The target is an acyl carrier protein from Aurantimonadaceae.

Target sequence: MLTSAVDAASAEARAVVGPKVRAAIADILGVAKFEVTDGASLTNDLGADSLDLVEIAIELEGQFDVVLDDETVERAASVKDFVDAVMTCLARRAS

Starting nanobody (VHH), numbered sequentially along the chain: DVQLQASGGGSVQAGGSLRLSCVASQNNVNFNYAGWYRQVPGSQRERVALIYRERTYYAGSVEGRFTISRDNAKNSIYLQMNNLKPEDSAVYYCRAYIGRWYWGQGTQVTVSS

A model of the two together, with the target as the first chain:
């Protein structure tokens, strides 16, 4: 089951990446970690402005040694969007 | 080991201008990720202006008055501060990614009413 094996490997990698991304976001925005759920809106729920989103992108690029797509910072609406962006970059590097 | 040297602070009257400079000790620096931050004693350090690749971003309180720029040939980033207000008084710090993150020492800006 190719899909199952890939899904399990991706779930394990996401289980490591997700908490690190959420912790970085919590630290940068000055909010409690429990507020930083995948579905949380960066601007509406967590109060991020454009400087905050840029700082998040910079921190994640440094922490994971990736270059996020230019559109990620401009279009990220939710915490999940940043998690997905990091996962995509790591998957490209592994292939 | 890289050092960032911030300078250009001082005392000015409200409405005045100052230009901050931040010089890296390493040559051939590309400032793709850099910024200016400020801090009033007892408060958290505040983001003022950021360079992110080809774009610049500003805090709302300084937009239209402050301009961040870089000159990679001079290993420097700058903050041009116009129409200064007493609430702009703070210690200003530069920060840049040069293989890893570095902070400069602060330079004091004091704006009198």
């Amino acid at each position: 089951m190719l899909t199952s094996a890939v899904d399990a490997a991706s779930a394990e990698a996401r289980a490591v990446v997700g908490p690190k991304v959420r912790a970085a976001i919590a630290d940068i925005l000055g909010v409690a970690k429990f507020e930083v759920t995948d579905g949380a809106s960066l601007t509406n729920d967590l109060g991020a402005d454009s400087l905050d989103l840029v700082e998040i992108a910079i921190e994640l690029e440094g922490q994971f040694d990736v270059v996020l797509d230019d559109e990620t910072v401009e279009r990220a609406a939710s915490v999940k969007d940043f998690v997905d962006a990091v996962m995509t970059c790591l998957a490209r590097r592994a292939s | 080991d890289v050092q960032l040297q911030a300078s250009g602070g001082g005392s000015v009257q409200a409405g005045g201008s100052l230009r901050l400079s931040c010089v890296a000790s390493q040559n051939n620096v590309n400032f793709n990720y850099a910024g200016w931050y400020r801090q009033v004693p007892g408060s958290q350090r505040e983001r003022v202006a950021l360079i992110y690749r080809e774009r610049t971003y500003y805090a709302g309180s300084v937009e239209g008055r402050f301009t961040i720029s870089r000159d990679n040939a001079k290993n420097s980033i700058y903050l041009q501060m116009n129409n200064l207000k007493p609430e702009d008084s703070a210690v200003y710090y530069c920060r840049a990614y040069i293989g890893r993150w570095y902070w400069g020492q602060g330079t004091q800006v004091t704006v009198s009413s």

All structures and binding outcomes here come from computer models, and none is an experimental measurement.

## Mutant 1: Y58M

Problem: What does Y58M do in the binder's CDR2?

Solution: Y58M ranks level with the starting design, which remains the parent sequence. Both tyrosine and methionine only graze target L51, so the aromatic ring appears to add little. Small contact shifts elsewhere leave the ranking unchanged.

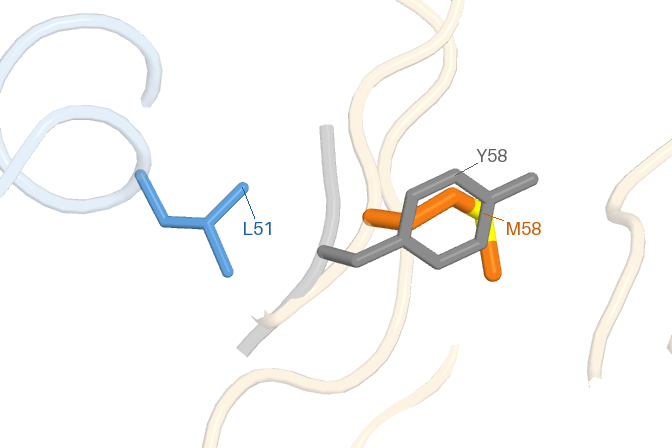
Y58M near target L51, with the old side chain gray, the new one orange and target residues blue. Dashes in these pictures mark polar contacts in a single prediction; the text goes by what most predictions agree on, which may be fewer bonds.

## Mutant 2: L50Y

Problem: How does the binder respond to L50Y in CDR2?

Solution: Predicted binding is far weaker, and the parent sequence is kept. Binder L50 rests against target L51 and V54, a hydrophobic helical patch suited to leucine. The mutant cannot be placed reliably on the target, possibly because tyrosine fits that space poorly.

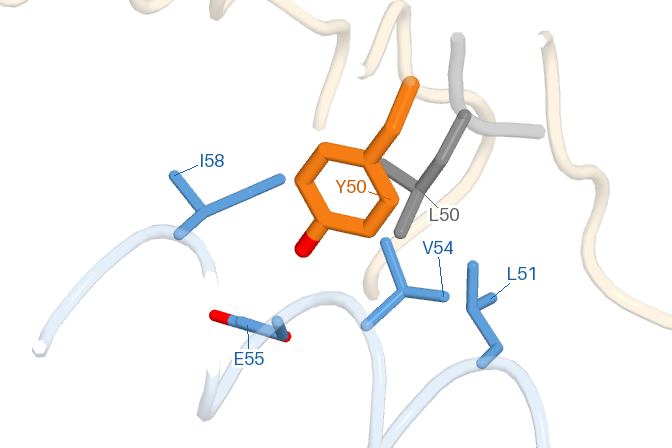
L50Y with target L51, V54, E55 and I58.

## Mutant 3: R53L+Y58E

Problem: What follows from R53L+Y58E, both in CDR2?

Solution: The pair scores below the parent sequence and is dropped. Binder R53 forms salt bridges with target E61 and D70 and a hydrogen bond to the L68 backbone, none of which a leucine side chain can supply. Y58E adds negative charge at the edge of an acidic surface. Either could hurt, and the mutant's placement is uncertain.

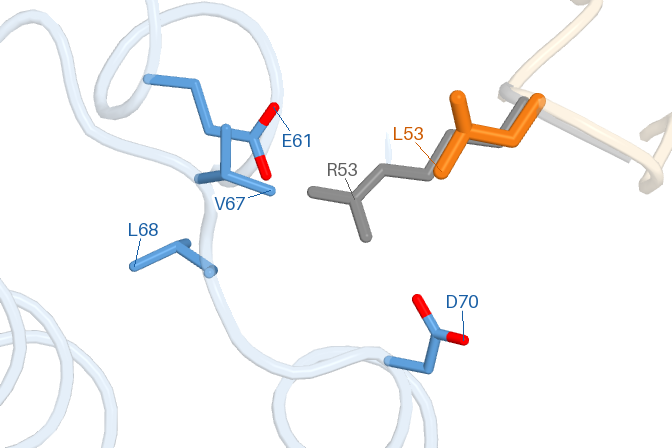
R53L laid onto the parent's pose, with target E61, V67, L68 and D70.

## Mutant 4: Y58A+W101F

Problem: How does Y58A in CDR2 fare together with W101F in CDR3?

Solution: Y58A+W101F ranks better and becomes the parent sequence. Binder A58 still brushes target L51, and F101 lies against target I58 as the tryptophan did. Both side chains shrink while keeping their partners, so the contacts neither explain the gain nor show which mutation supplies it.

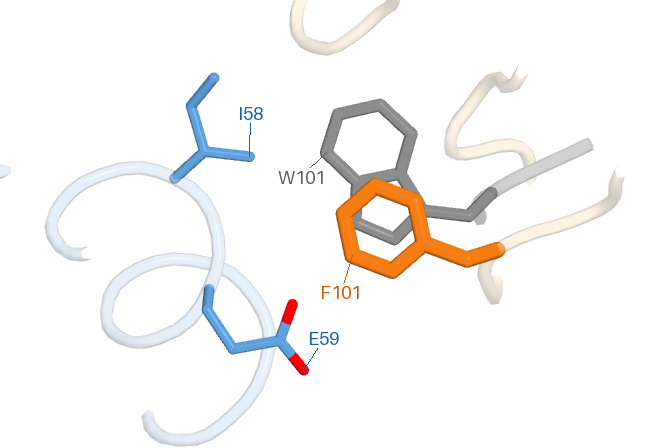
W101F with target I58 and E59.

## Mutant 5: R55H+F101L

Problem: What happens with R55H in CDR2 and F101L in CDR3?

Solution: This mutant ranks worse, so the parent sequence stays. Binder R55 has a salt bridge to target E74, whereas the shorter, mostly neutral histidine finds no lasting partner. The binder adopts another pose, in which L101 leaves target I58 for V54 and D70 and makes a backbone hydrogen bond to E74. Either mutation could drive the move.

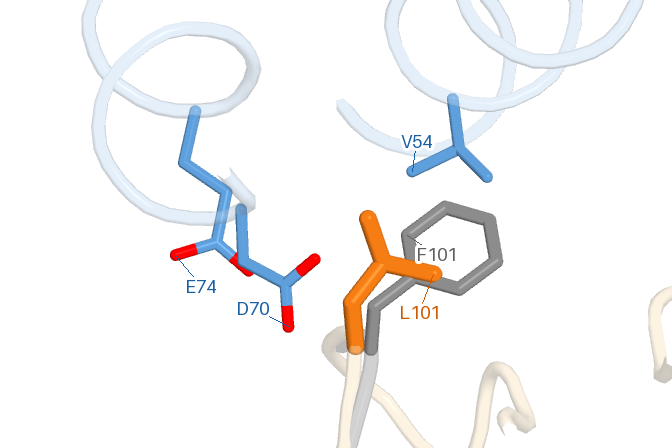
F101L with target V54, D70 and E74, the old binder laid onto the new pose.

## Mutant 6: R55K+A58Y+F101W

Problem: What if R55K in CDR2 accompanies the reversions A58Y+F101W?

Solution: Predicted binding is weaker, and the mutant is set aside. Binder K55 keeps the salt bridge to target E74, and binder Y57 gains a hydrogen bond to that glutamate. Binder Y58 and W101 meet target L51 and I58, respectively, as before. The contacts do not explain the decline, which may simply reflect undoing Y58A+W101F.

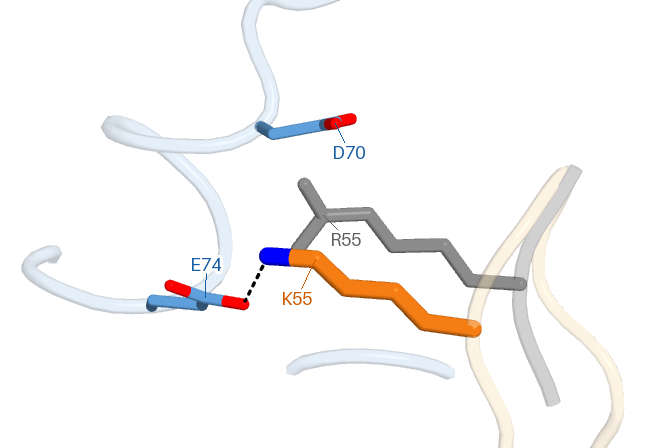
R55K with target D70 and E74.

## Mutant 7: R53I

Problem: What is the effect of R53I alone in CDR2?

Solution: R53I scores far below the parent sequence and is discarded. Binder R53 pairs with target E61 and D70, leans on V67 and hydrogen-bonds to the L68 backbone. With isoleucine, no dependable pose emerges. Together with the mutant carrying R53L, this suggests that the pocket between the target's helices and loop needs a long, positive hydrogen-bond donor.

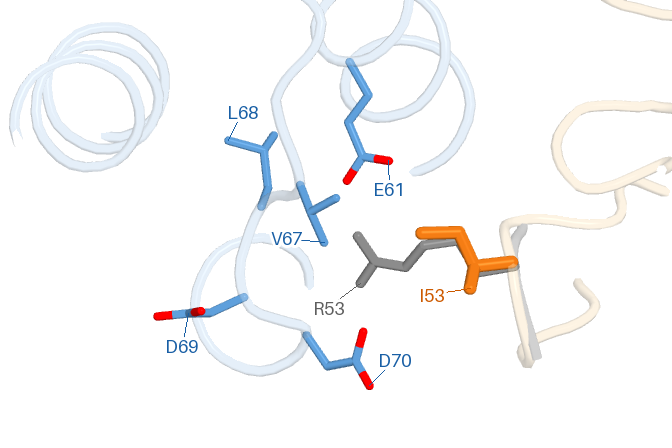
R53I laid onto the parent's pose, with target E61, V67, L68, D69 and D70.

## Mutant 8: A34G

Problem: Does A34G in CDR1 make a difference?

Solution: It ranks worse, and the binder keeps A34. Neither residue stays in contact with the target, so the interface offers no direct explanation. Glycine may loosen the backbone beside binder Y33, which does engage the target.

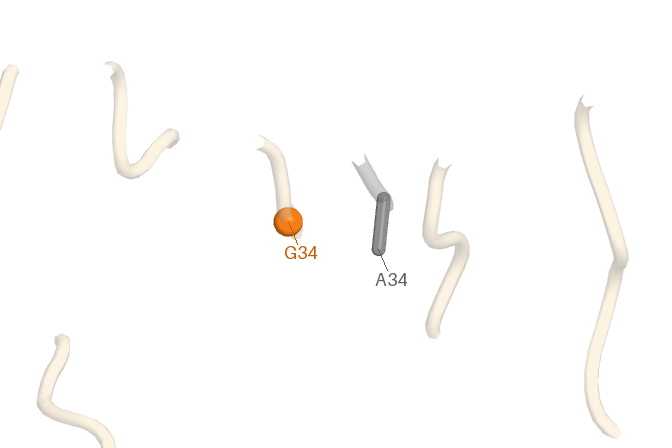
A34G, with no target residue close enough to be drawn.

## Mutant 9: Y52I+R53Q+R55K

Problem: How does CDR2 handle Y52I+R53Q+R55K?

Solution: The combination scores below the parent sequence, which is retained. Binder Y52 covers target V54, A57, I58, E61 and V73 and hydrogen-bonds to E61. In the mutant's altered pose, I52 reaches only target I58, while Q53 and K55 lose the arginines' salt bridges. Losing this polar network probably matters, though the mutations cannot be separated.

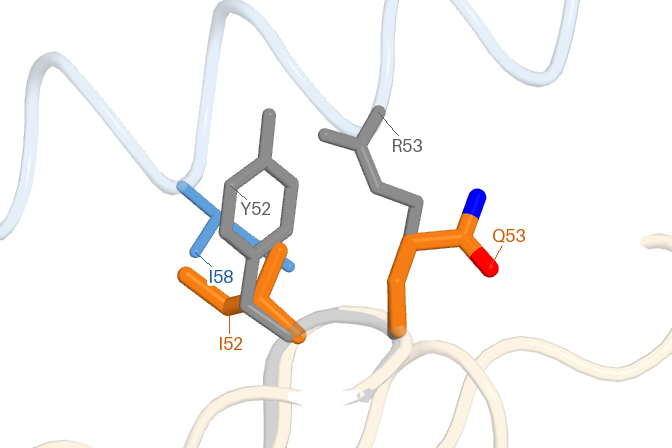
Y52I+R53Q with target I58, the old binder laid onto the new pose.

## Mutant 10: F101Y

Problem: What comes of adding a hydroxyl in CDR3 through F101Y?

Solution: Predicted binding is weaker, so F101 stays. Both rings sit against target I58, and the hydroxyl gains no hydrogen bond to the target. An unpaired polar group may carry a cost, but the contacts show no clear cause.

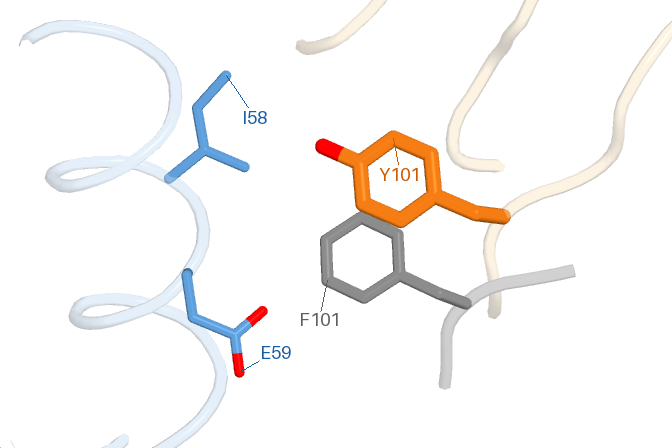
F101Y with target I58 and E59.

## Mutant 11: Y33I+R55E

Problem: Where does Y33I in CDR1 plus R55E in CDR2 rank?

Solution: It ranks about even with the parent sequence and is not carried forward. Binder I33 keeps the contact with target I58 but loses tyrosine's hydrogen bond to E61, and the charge reversal at binder position 55 removes the salt bridge to target E74. Binder Y97 newly meets target G62. Either the lost bonds are dispensable here or the new contact offsets them.

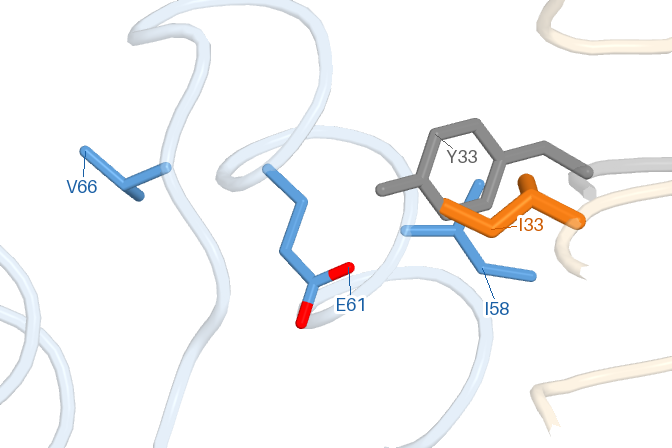
Y33I with target I58, E61 and V66.

## Mutant 12: Y52R+R95S+I98V

Problem: What results from Y52R in CDR2 with R95S+I98V in CDR3?

Solution: Y52R+R95S+I98V scores above the parent sequence and replaces it. Binder R52 still lies along target V54, A57 and I58, and now forms salt bridges with E61 and D70 and a hydrogen bond to the L68 backbone. Arginine's long stem and charged tip suit a hydrophobic patch bordered by acids.

Binder S95 gives up salt bridges to target E55 and E59, and position 98 stays off the interface. Binder Y97 gains contact and a hydrogen bond with the target G62 backbone, and F101 reaches target E59. Y52R is a plausible source of the gain, but it is not tested alone.

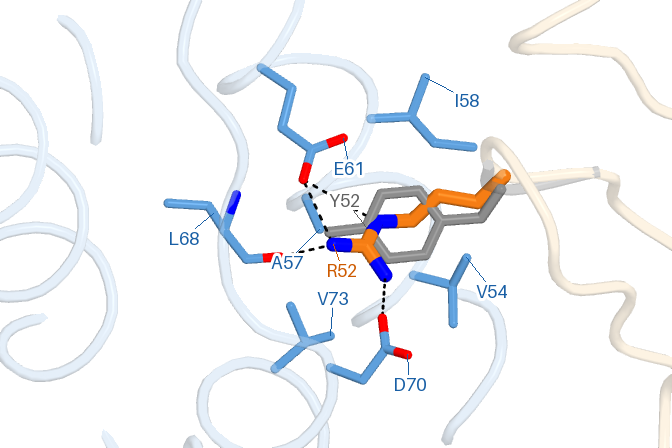
Y52R with target V54, A57, I58, E61, L68, D70 and V73.

## Mutant 13: F101Y

Problem: How does F101Y in CDR3 behave in this new background?

Solution: Predicted binding is essentially unchanged, and the parent sequence stands. Binder Y101 trades target I58 and E59 for contact and a hydrogen bond with E55, while binder Y37 and L50 lose their packing against that glutamate. The hydroxyl now has a partner, which may be why it is tolerated.

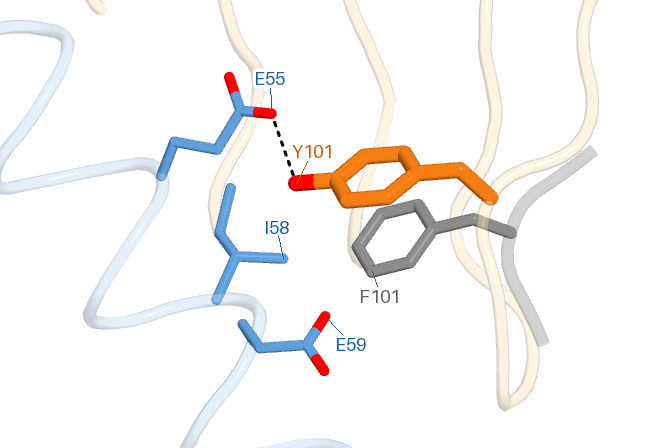
F101Y with target E55, I58 and E59.

## Mutant 14: R52E+Y57F+A58L

Problem: What does R52E+Y57F+A58L do to CDR2's interface?

Solution: The mutant ranks worse and is not kept. Binder E52 still touches target I58 but loses arginine's polar bonds and puts negative charge near E61, a likely source of repulsion. Binder F57 adds target V73 to its V54 contact, and L58 only skims target L51. Binder Y97 also loses its hydrogen bond to target G62. The charge reversal is the main suspect, though it is not isolated.

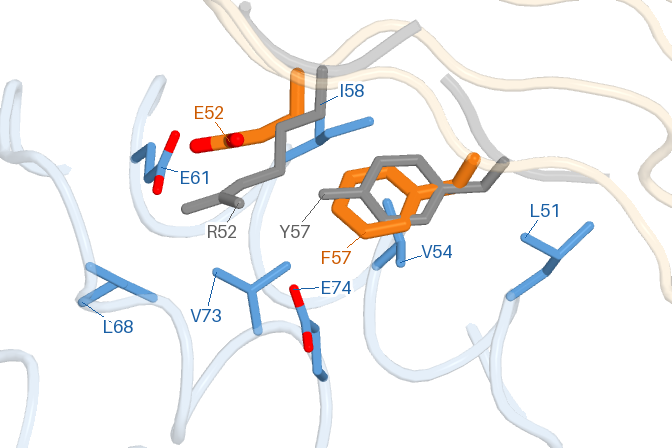
R52E+Y57F with target L51, V54, I58, E61, L68, V73 and E74.

## Mutant 15: L50V+R52V+F101G

Problem: How do L50V+R52V in CDR2 and F101G in CDR3 fare together?

Solution: Predicted binding is much weaker, leaving the parent sequence in place. Binder L50, R52 and F101 all converge on target I58, and R52 also bridges to E61 and D70. The smaller replacements yield no trustworthy pose, probably because they remove hydrophobic cover and charge pairing at once.

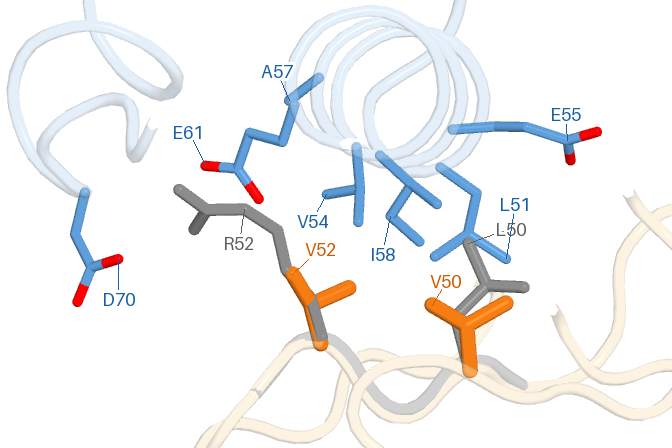
L50V+R52V laid onto the parent's pose, with target L51, V54, E55, A57, I58, E61 and D70.

## Mutant 16: Y33L+A58L+A59V

Problem: What is the result of Y33L in CDR1 with A58L+A59V in CDR2?

Solution: It scores well below the parent sequence and is rejected. Binder Y33 touches target I58 and hydrogen-bonds to E61, while binder A58 and A59 lightly brush target L51. The mutant's pose is unresolved. The earlier mutant with Y33I held its rank without that hydrogen bond, so crowding at binder positions 58 and 59 may contribute.

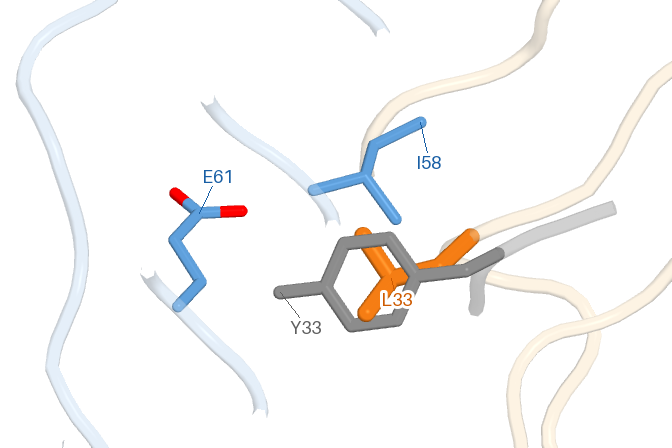
Y33L with target I58 and E61.

## Mutant 17: F101W

Problem: What does restoring tryptophan in CDR3 with F101W do?

Solution: F101W ranks better and is carried forward. Binder W101 keeps the contact with target I58 but not E59, and binder Y97 loses its hydrogen bond to target G62. These contacts do not account for the gain. The larger ring may fit better now that R95S has shortened another CDR3 side chain.

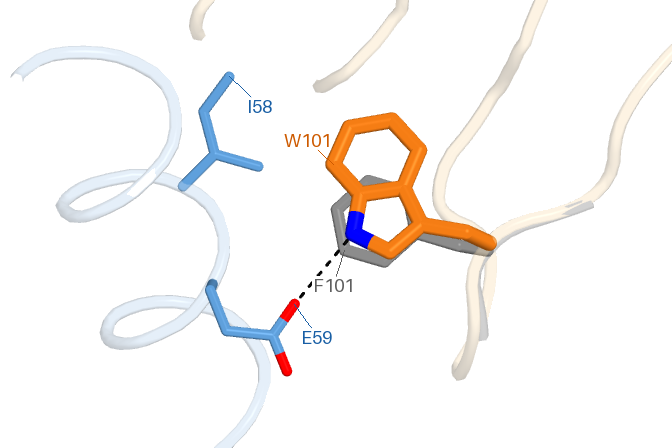
F101W with target I58 and E59.

## What the predictions favor

The best design is the last mutant, which differs from the start by Y52R+Y58A+R95S+I98V. It ranks far better than the start, and its predicted interface is moderately confident.

Final sequence: DVQLQASGGGSVQAGGSLRLSCVASQNNVNFNYAGWYRQVPGSQRERVALIRRERTYAAGSVEGRFTISRDNAKNSIYLQMNNLKPEDSAVYYCSAYVGRWYWGQGTQVTVSS

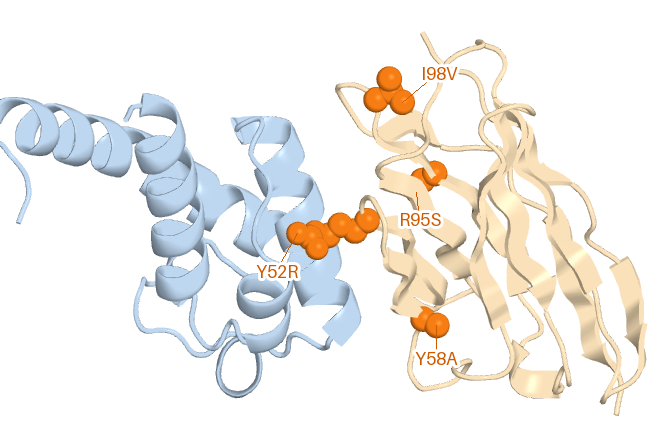
The final complex, with the target pale blue, the binder pale orange and side chains that differ from the start as orange spheres.

The predictions favor hydrophobic cover over target L51, V54 and I58. Leucine suits binder position 50, and an aromatic ring suits position 101, with tryptophan preferred in the final background. Binder Y33 and Y57 complete this cover.

Around that patch, they favor positive charge against the target's acids. Binder R52 engages target E61, D70 and the L68 backbone, the partners first held by R53, which now rests on target V67. Binder R55 pairs with target D70 and E74, although its charge looks less essential. In the framework, binder R47 pairs with target D52 and E55 and Y37 hydrogen-bonds to E55, but neither is varied. Small residues suffice at binder positions 58 and 95.

The clearest binder changes to avoid are tyrosine at 50, glycine at 34, and isoleucine at 53 while that position anchors the acidic pocket. Combined mutants also argue against an acid at 52, shrinking the side chains around target I58 together, and Y33L combined with added bulk at binder positions 58 and 59.